The target was Immunity protein 50 from Bacillales, or possibly one domain of it.

Target sequence: MFIQFDEYELLKLFESEPVTIGEKEAGVFIYSKTDSFGFKLVMTFSIYEKECSLSLNHHSYETPIFDVKLKDVERISCNYKQLKIQRNNSEKCIEAIFKPNFSLNILNL

Starting nanobody, numbered sequentially rather than by an antibody scheme: QVQLQESGGGLVQPGGSLRLSCAASGSIFSLLLLGWYRQPPGKQREWVATIVIGGLKFYADSVKGRFAISRDNAKNTVYLQMNDLKPEDTAVYYCNAAVDGRDSWGQGTQVTVSS

The two are predicted to dock like this:
């Protein structure tokens, strides 16, 4: 079993091709996007390990503004402005909003 | 454009250790995706290790448990600690930085593992 995701929808949201770690068949992908204020959201996930991390970064900080690591991830989904990361056995998810600028909704952990 | 300069290569016996350093300039270091690649004699360049902007680290299977990547944002430097070196680790090691869909490469540093 592996994380379910749609490459075309992620490409539309992040507006860039992912970086793969090692060989693409290893199933580890990095998506990132920088908003107009210079904040960079980075999502790294391993589809076979069912793990996902999400971080927000800015050059004014030496460490991530936030860094969330999730296990037991079932699905990564998105629309034109929002990313959702859903874990197994939970209706709650992490949501990241891309427009107008990055924000994170963690009330549903 | 990011400029990268590797150092720390050399000749070492099997089982030995080396630490490679890569100094970066010309871009905002904390936003770089940083990695190490190597080119063994007569072979194509191959991936070794990557440190993601959030701090997660990834390694090729051939170096897992022996190599460690790290970064020091205050010094604008990424490191590759190489332990338990084997003759097959002989290669030119290249530092790589990725930002906004663009890759930058260093000039390379030679690592030779031989008795």
């Amino acid at each position: 079993m592996f994380i379910q995701f749609d490459e075309y929808e992620l490409l539309k949201l992040f507006e860039s091709e992912p970086v793969t770690i090692g060989e693409k068949e290893a199933g580890v992908f990095i998506y990132s996007k920088t908003d107009s204020f210079g904040f960079k959201l980075v999502m790294t996930f391993s589809i076979y390990e069912k793990e996902c991390s999400l971080s927000l970064n800015h050059h004014s900080y030496e460490t991530p503004i936030f860094d969330v690591k999730l296990k037991d991830v079932e699905r990564i989904s998105c629309n034109y402005k929002q990313l959702k990361i859903q874990r197994n056995n939970s209706e709650k998810c992490i949501e990241a909003i891309f427009k107008p600028n990055f924000s994170l909704n963690i009330l549903n952990l | 454009q990011v400029q990268l300069q590797e150092s720390g290569g050399g000749l070492v016996q099997p089982g030995g250790s080396l630490r490679l350093s890569c100094a970066a300039s010309g871009s905002i270091f904390s936003l770089l995706l940083l990695g190490w690649y190597r080119q063994p004699p007569g072979k194509q360049r191959e991936w070794v290790a990557t440190i993601v902007i959030g701090g997660l680290k990834f390694y090729a299977d051939s170096v897992k448990g022996r190599f460690a990547i790290s970064r020091d944002n205050a010094k604008n430097t990424v490191y590759l600690q190489m332990n338990d070196l084997k003759p097959e680790d002989t290669a030119v090691y290249y530092c790589n930085a990725a930002v906004d869909g663009r890759d930058s490469w260093g000039q390379g540093t030679q690592v030779t593992v031989s008795s």

All structures and binding effects here were computed, and would need to be confirmed by experiment.

The first mutant changed valine 52 to threonine and glycine 54 to serine in CDR2, and glycine 101 to histidine in CDR3. Predicted affinity was higher. Where the glycine had made no stable contact, His101 hydrogen-bonded to the target's Ser16 and Glu17 backbone and rested against Val19. This new anchor plausibly outweighed looser packing between binder position 52 and target Ile30. Ser54 only grazed the surface. The mutant became the parent.

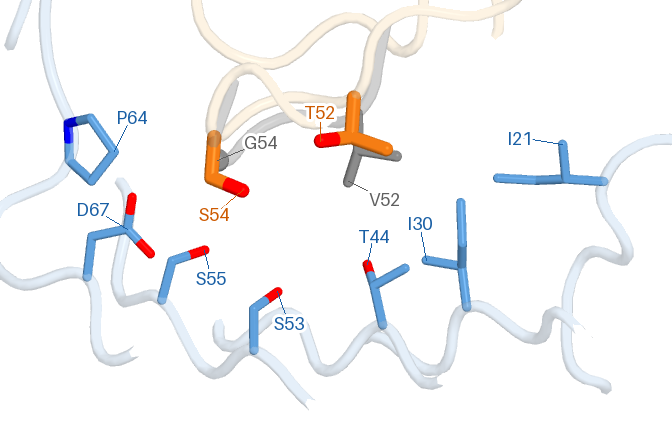
Glycine 54 to serine and valine 52 to threonine near target Ile30, Thr44 and Ser53, with old side chains gray, new ones orange and target residues blue. In every panel, a dashed line is a polar contact in that particular model; the discussion ignores those that don't recur across predictions.

Next came serine 30 to lysine in CDR1, with aspartate 100 to glycine and aspartate 103 to histidine in CDR3. The set was predicted to be severely damaging, and no reliable complex emerged. In the parent, Ser30 had hydrogen-bonded to the backbone of target Tyr61, Asp100 had formed a salt bridge with target Lys40, and Asp103 had no lasting contact. Losing those polar links or loosening CDR3 could have contributed.

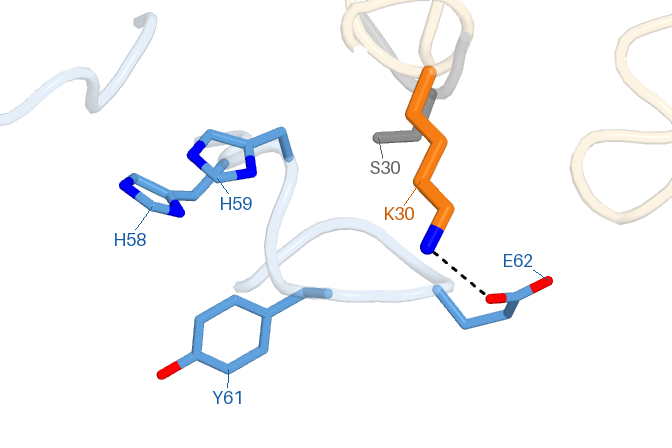
Serine 30 to lysine beside target His59, Tyr61 and Glu62.

With leucine 33 to isoleucine in CDR1, plus serine 54 to alanine and leucine 56 to phenylalanine in CDR2, the modelled interface deteriorated sharply, leaving the binding mode uncertain. The leucines had lain against the target, Leu33 at Ile30 and Leu56 at Thr44 and Lys69. Their replacements were also hydrophobic, so altered shape may have mattered.

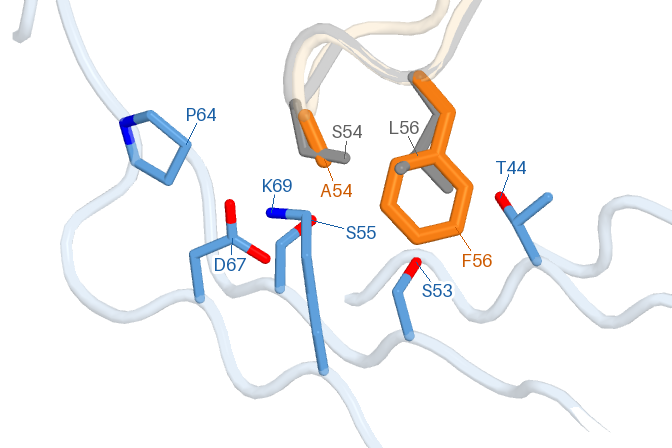
Leucine 56 to phenylalanine and serine 54 to alanine, overlaid on the parent's pose near target Thr44, Asp67 and Lys69.

Another mutant combined leucine 31 to asparagine, serine 54 to histidine and phenylalanine 58 to tyrosine. Its predicted affinity was lower. In CDR1, Leu31 had covered target Asn57, His58 and His59, whereas the polar Asn31 merely brushed Asn57. In CDR2, Tyr58 kept target Ile21 and Val28 but lost Thr44. His54 reached target Val42, Ser53 and Ser55, apparently without compensating.

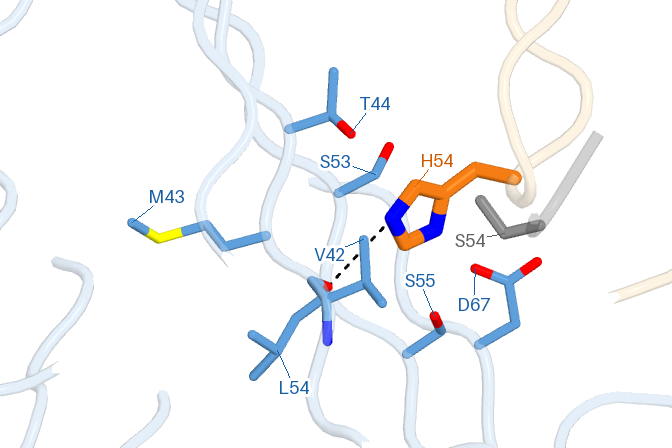
Serine 54 to histidine among target Val42, Ser53 and Ser55.

Serine 30 to lysine was then paired with alanine 98 to isoleucine in CDR3, and the modelled interface improved. Ile98 reached target Ile30, which the short alanine had not, and the binder's Thr52 gained a hydrogen bond to target Ser53. Lys30 gave up the serine's bond to target Tyr61 without a replacement, so the added hydrophobic contact seemed the likelier benefit. Both substitutions were carried forward.

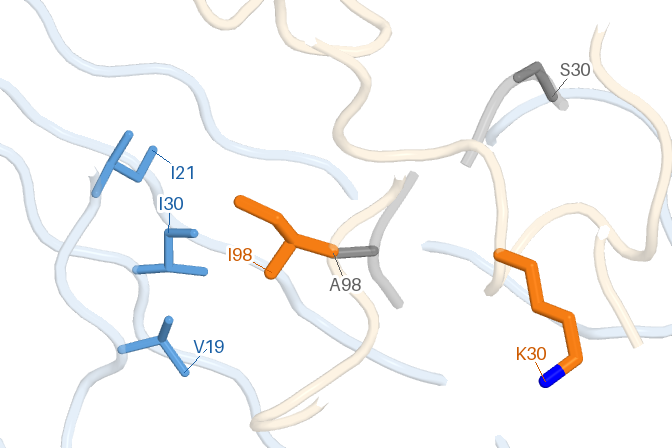
Alanine 98 to isoleucine and serine 30 to lysine, with the old binder overlaid on the new pose and target Val19, Ile21 and Ile30 drawn.

Changing leucine 56 to asparagine and isoleucine 98 to arginine was predicted to be damaging. Leu56 had lain across target Glu51, Cys52, Ser53 and Lys69, while Asn56 hydrogen-bonded to Ser53 and Lys69. Arg98 left target Ile30 for Val19, and the whole binder shifted. The new polar bonds seemingly repaid less than the hydrophobic side chains had provided, and the parent stayed.

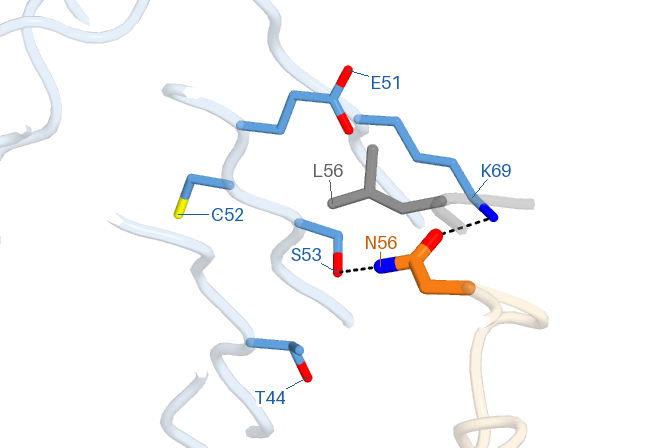
Leucine 56 to asparagine beside target Glu51, Ser53 and Lys69.

Isoleucine 28 to valine and leucine 33 to glycine in CDR1, together with glycine 55 to aspartate in CDR2, gave higher predicted affinity. The binder lost contacts from position 28 to target Glu62, Thr63 and Pro64, and from position 33 to target Ile30 and Thr44. Asp55 only skimmed target Lys69. However, the binder's Leu32 now settled on target Ile30 and Val42, and its Ile53 on Val42. Removing bulk perhaps let these neighbours seat better. This mutant became the parent.

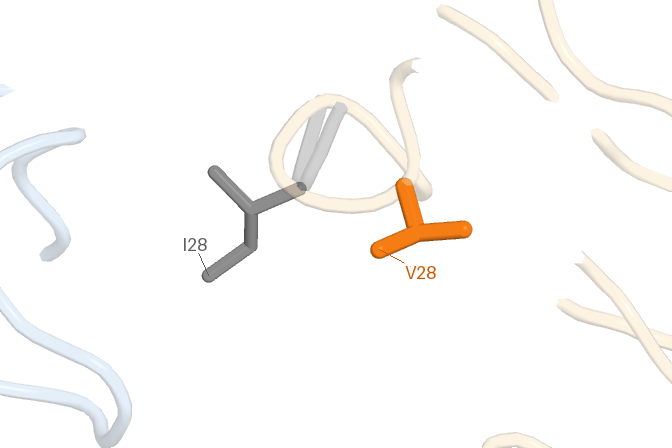
Isoleucine 28 to valine, with the old binder overlaid on the new pose and no target residue close enough to draw.

The next substitutions were threonine 50 to arginine, threonine 52 to isoleucine and isoleucine 98 to histidine. Predicted affinity was much lower, with no dependable placement of the binder. Thr50 in CDR2 had rested on target Ile21, and Thr52 and Ile98 had lightly touched the same residue. A long, charged arginine could be hard to accommodate on that hydrophobic spot, though its effect was not isolated.

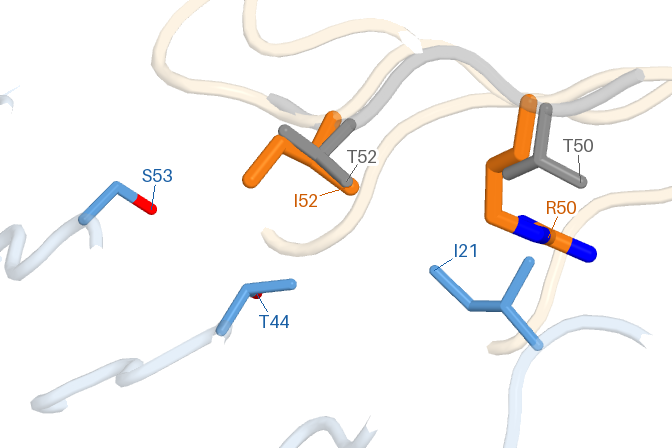
Threonine 52 to isoleucine and threonine 50 to arginine near target Ile21, Thr44 and Ser53.

Isoleucine 53 to tyrosine with phenylalanine 58 to alanine was predicted to be highly damaging. The binder's Phe58 had spanned target Ile21, Val28, Thr44 and Ser46, a broad strand surface suited to a flat ring, and alanine kept only a faint contact with Val28. Tyr53 met target Pro64 instead of Val42, and the hydrogen bond that the binder's Ser54 had by now formed with target Asp67 disappeared.

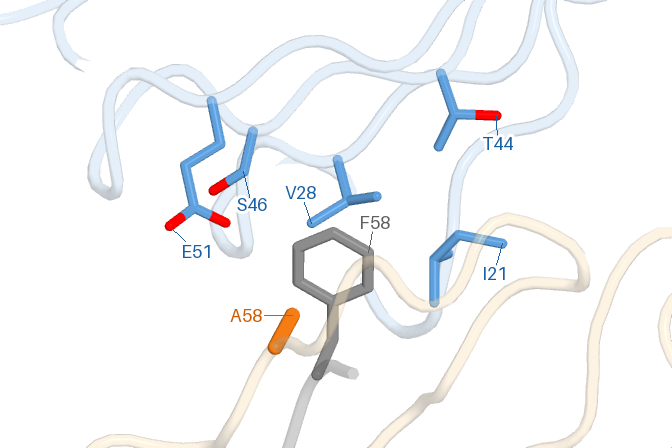
Phenylalanine 58 to alanine over target Ile21, Val28, Thr44 and Ser46.

When leucine 32 to aspartate was combined with leucine 56 to lysine, the modelled interface deteriorated. Asp32 hydrogen-bonded to target Ser32 and formed a salt bridge with target Lys40, while Lys56 paired with target Glu51. In exchange, the leucines' packing against target Ile30, Val42, Thr44, Ser53 and Lys69 was lost. Charged groups are costly to strip of water, which may explain why complementary charges were not enough.

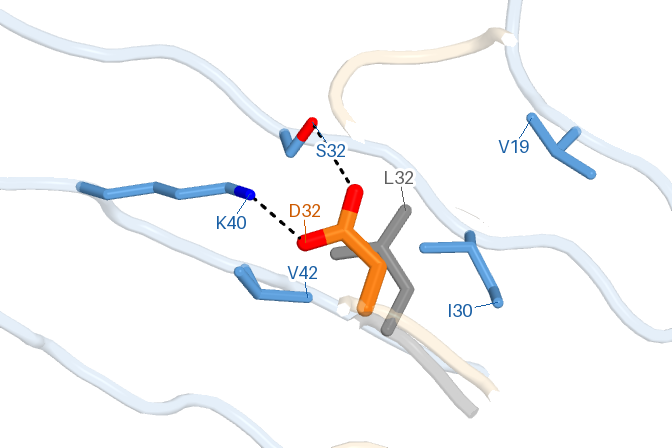
Leucine 32 to aspartate among target Ile30, Ser32, Lys40 and Val42.

For leucine 32 to glutamine with serine 54 to glycine, predicted affinity was lower. Gln32 stayed against target Ile30 and hydrogen-bonded to target Ser32, but lost Val42. Gly54 had no hydroxyl to offer target Asp67 and also lost the backbone bond to Lys69, which passed to the binder's Asp55. Either position could have accounted for the decline.

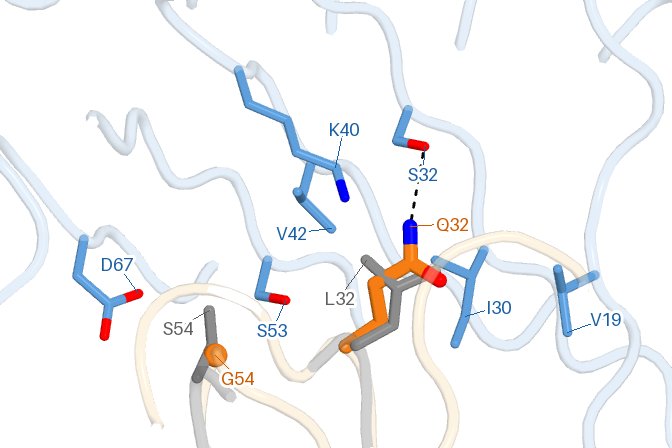
Leucine 32 to glutamine and serine 54 to glycine near target Ile30, Ser32, Val42 and Asp67.

Leucine 32 to threonine and phenylalanine 58 to isoleucine together made the modelled interface deteriorate greatly, and no trustworthy arrangement was found. Both replacements were smaller and branched close to the backbone. They probably could not cover the target as the leucine had at Ile30 and Val42, or the ring from Ile21 to Ser46.

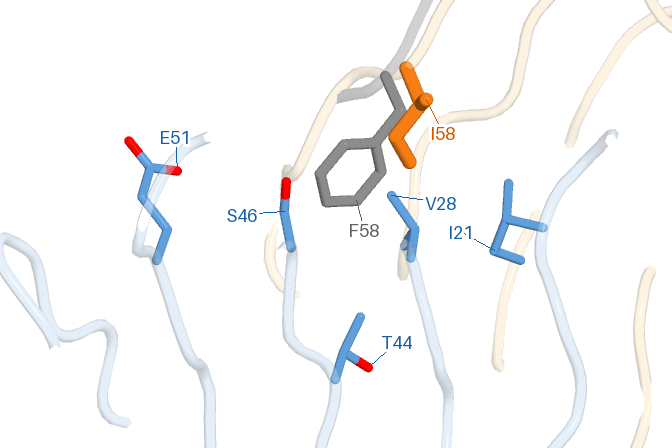
Phenylalanine 58 to isoleucine near target Ile21, Val28, Thr44 and Ser46.

A mutant carrying leucine 32 to methionine, threonine 52 to asparagine and aspartate 100 to alanine was predicted to be tolerated, with about the same affinity. Met32 preserved hydrophobic contact with target Ile30 and reached Lys40 in place of Val42. Asn52 hydrogen-bonded to target Thr44 and Ser53, while Ala100 lost the salt bridge to target Lys40. Gains and losses may have cancelled, so the bridge was dispensable at least in this setting. The parent was retained.

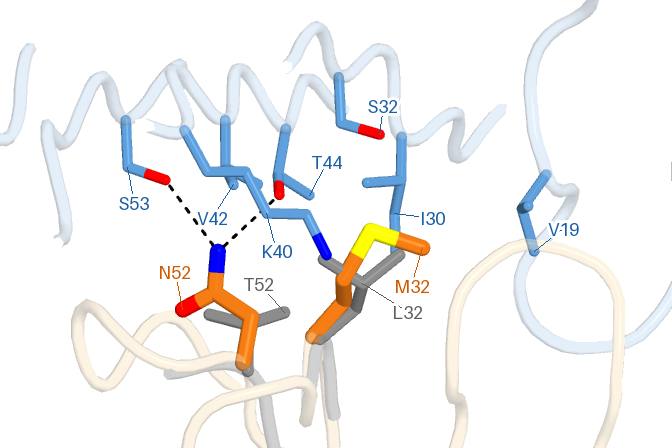
Leucine 32 to methionine and threonine 52 to asparagine near target Ile30, Lys40, Thr44 and Ser53.

Phenylalanine 29 to serine in CDR1, lysine 57 to threonine in CDR2 and valine 99 to lysine in CDR3 were predicted to be advantageous together. Ser29 gave up the ring's contact with target His59, and binder positions 57 and 99 made no stable contact before or after, so direct contacts did not explain the gain. It may have been indirect, since the binder's Lys30 now hydrogen-bonded to the backbone of target Tyr61 and Glu62, and its Ile98 rested on target Val19. All three substitutions passed into the parent.

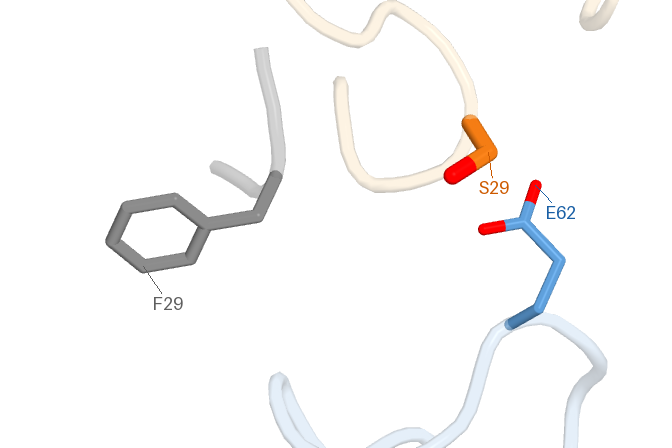
Phenylalanine 29 to serine near target Glu62, with the old binder overlaid on the new pose.

Aspartate 55 to proline with phenylalanine 58 to glutamine left predicted affinity far lower and the binder's position unresolved. Asp55 had no steady partner, but proline could have distorted the CDR2 backbone. Glutamine removed the aromatic face that had covered target Val28, Thr44 and Ser46.

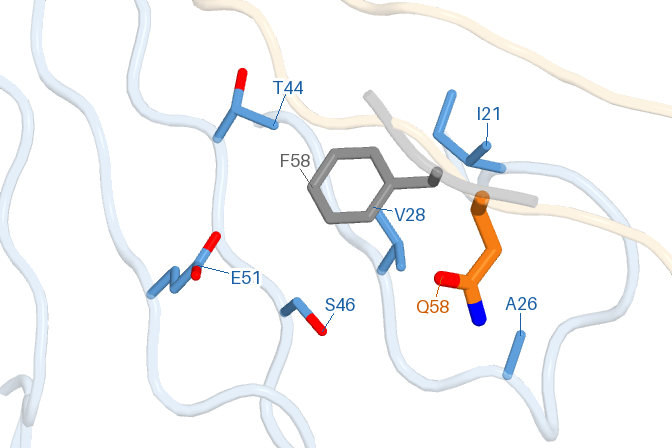
Phenylalanine 58 to glutamine near target Val28, Thr44 and Ser46.

The combination of isoleucine 53 to valine, serine 54 to lysine and phenylalanine 58 to proline was predicted to be very damaging. The shorter Val53 no longer reached target Val42, and Pro58 kept only target Val28. Lys54 formed a salt bridge with target Asp67 but lost the backbone bond to Lys69. The binder's Leu32 also left target Val42, suggesting that the new ion pair could not offset the lost packing.

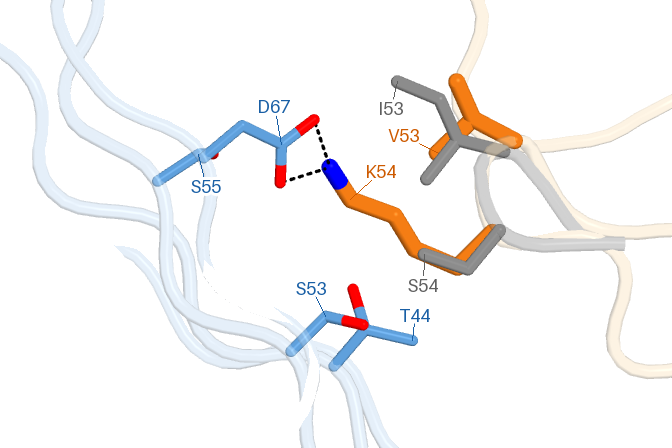
Serine 54 to lysine and isoleucine 53 to valine near target Thr44, Ser53 and Asp67, with the old binder overlaid on the new pose.

With serine 54 to arginine, leucine 56 to isoleucine and aspartate 100 to serine, the modelled interface deteriorated markedly. Arg54 lay against target Ser55 and Pro64, without the serine's bonds to Asp67 and Lys69. Ile56 kept target Lys69 but lost Ser53, and Ser100 could not form the salt bridge to target Lys40. Because an earlier mutant had tolerated losing that bridge, the CDR2 changes were the stronger suspects.

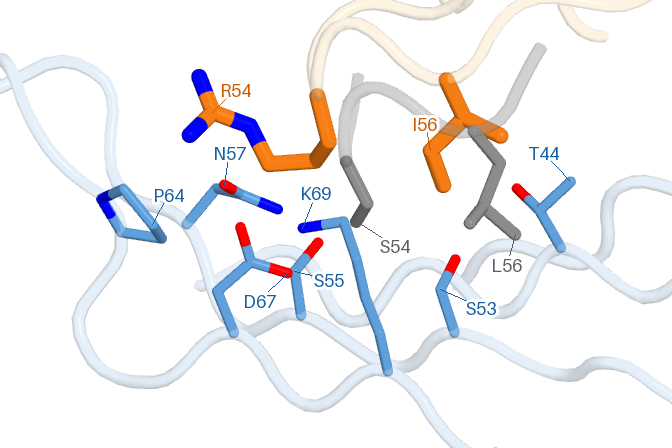
Serine 54 to arginine and leucine 56 to isoleucine near target Ser53, Pro64, Asp67 and Lys69.

The best design overall was the parent that had acquired Ser29, Thr57 and Lys99. Its predicted affinity was far higher than the starting nanobody's, and its interface was modelled with confidence.

Its sequence was: QVQLQESGGGLVQPGGSLRLSCAASGSVSKLLGLGWYRQPPGKQREWVATITISDLTFYADSVKGRFAISRDNAKNTVYLQMNDLKPEDTAVYYCNAIKDHRDSWGQGTQVTVSS

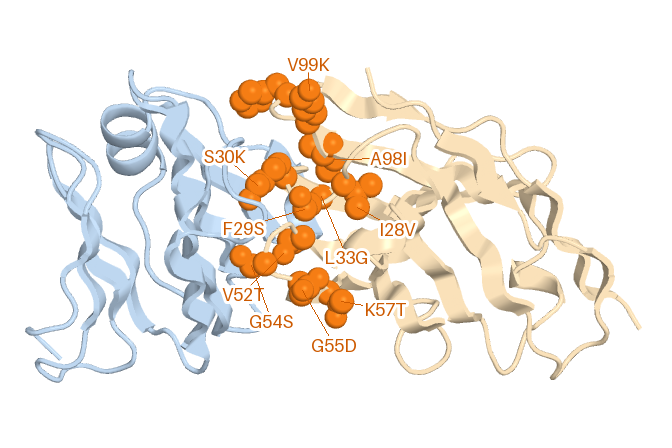
The whole final complex, with the target pale blue, the binder pale orange and side chains that differ from the start as orange spheres.

Most substitutions were tested in groups, so the lessons for single positions remained inferences. The predictions favored hydrophobic coverage of the target's strands. The binder supplied Phe58 over target Val28, Thr44 and Ser46, Leu32 over Ile30 and Val42, Ile53 on Val42, Leu56 against Ser53 and Lys69, and Ile98 on Val19. Its Trp47 and Thr50 covered target Ile21. Methionine was an acceptable alternative at binder position 32 in one combination.

Around this core, the predictions favored well-placed polar groups on the binder: a small Ser54 bonding to target Asp67 and Lys69, His101 bonding to Ser16 and Glu17, and Lys30 bonding to the backbone of Tyr61 and Glu62. Salt bridges joined the binder's Asp100 to target Lys40, apparently a replaceable link, and its framework Lys64 to target Glu49.

The predictions disfavored every mutant that replaced the binder's Phe58, Leu56 or Ile53, and every one that put a bulky residue at position 54. They also argued against trading hydrophobic side chains at binder positions 32, 56 and 98 for polar or charged ones, even when new hydrogen bonds or salt bridges formed.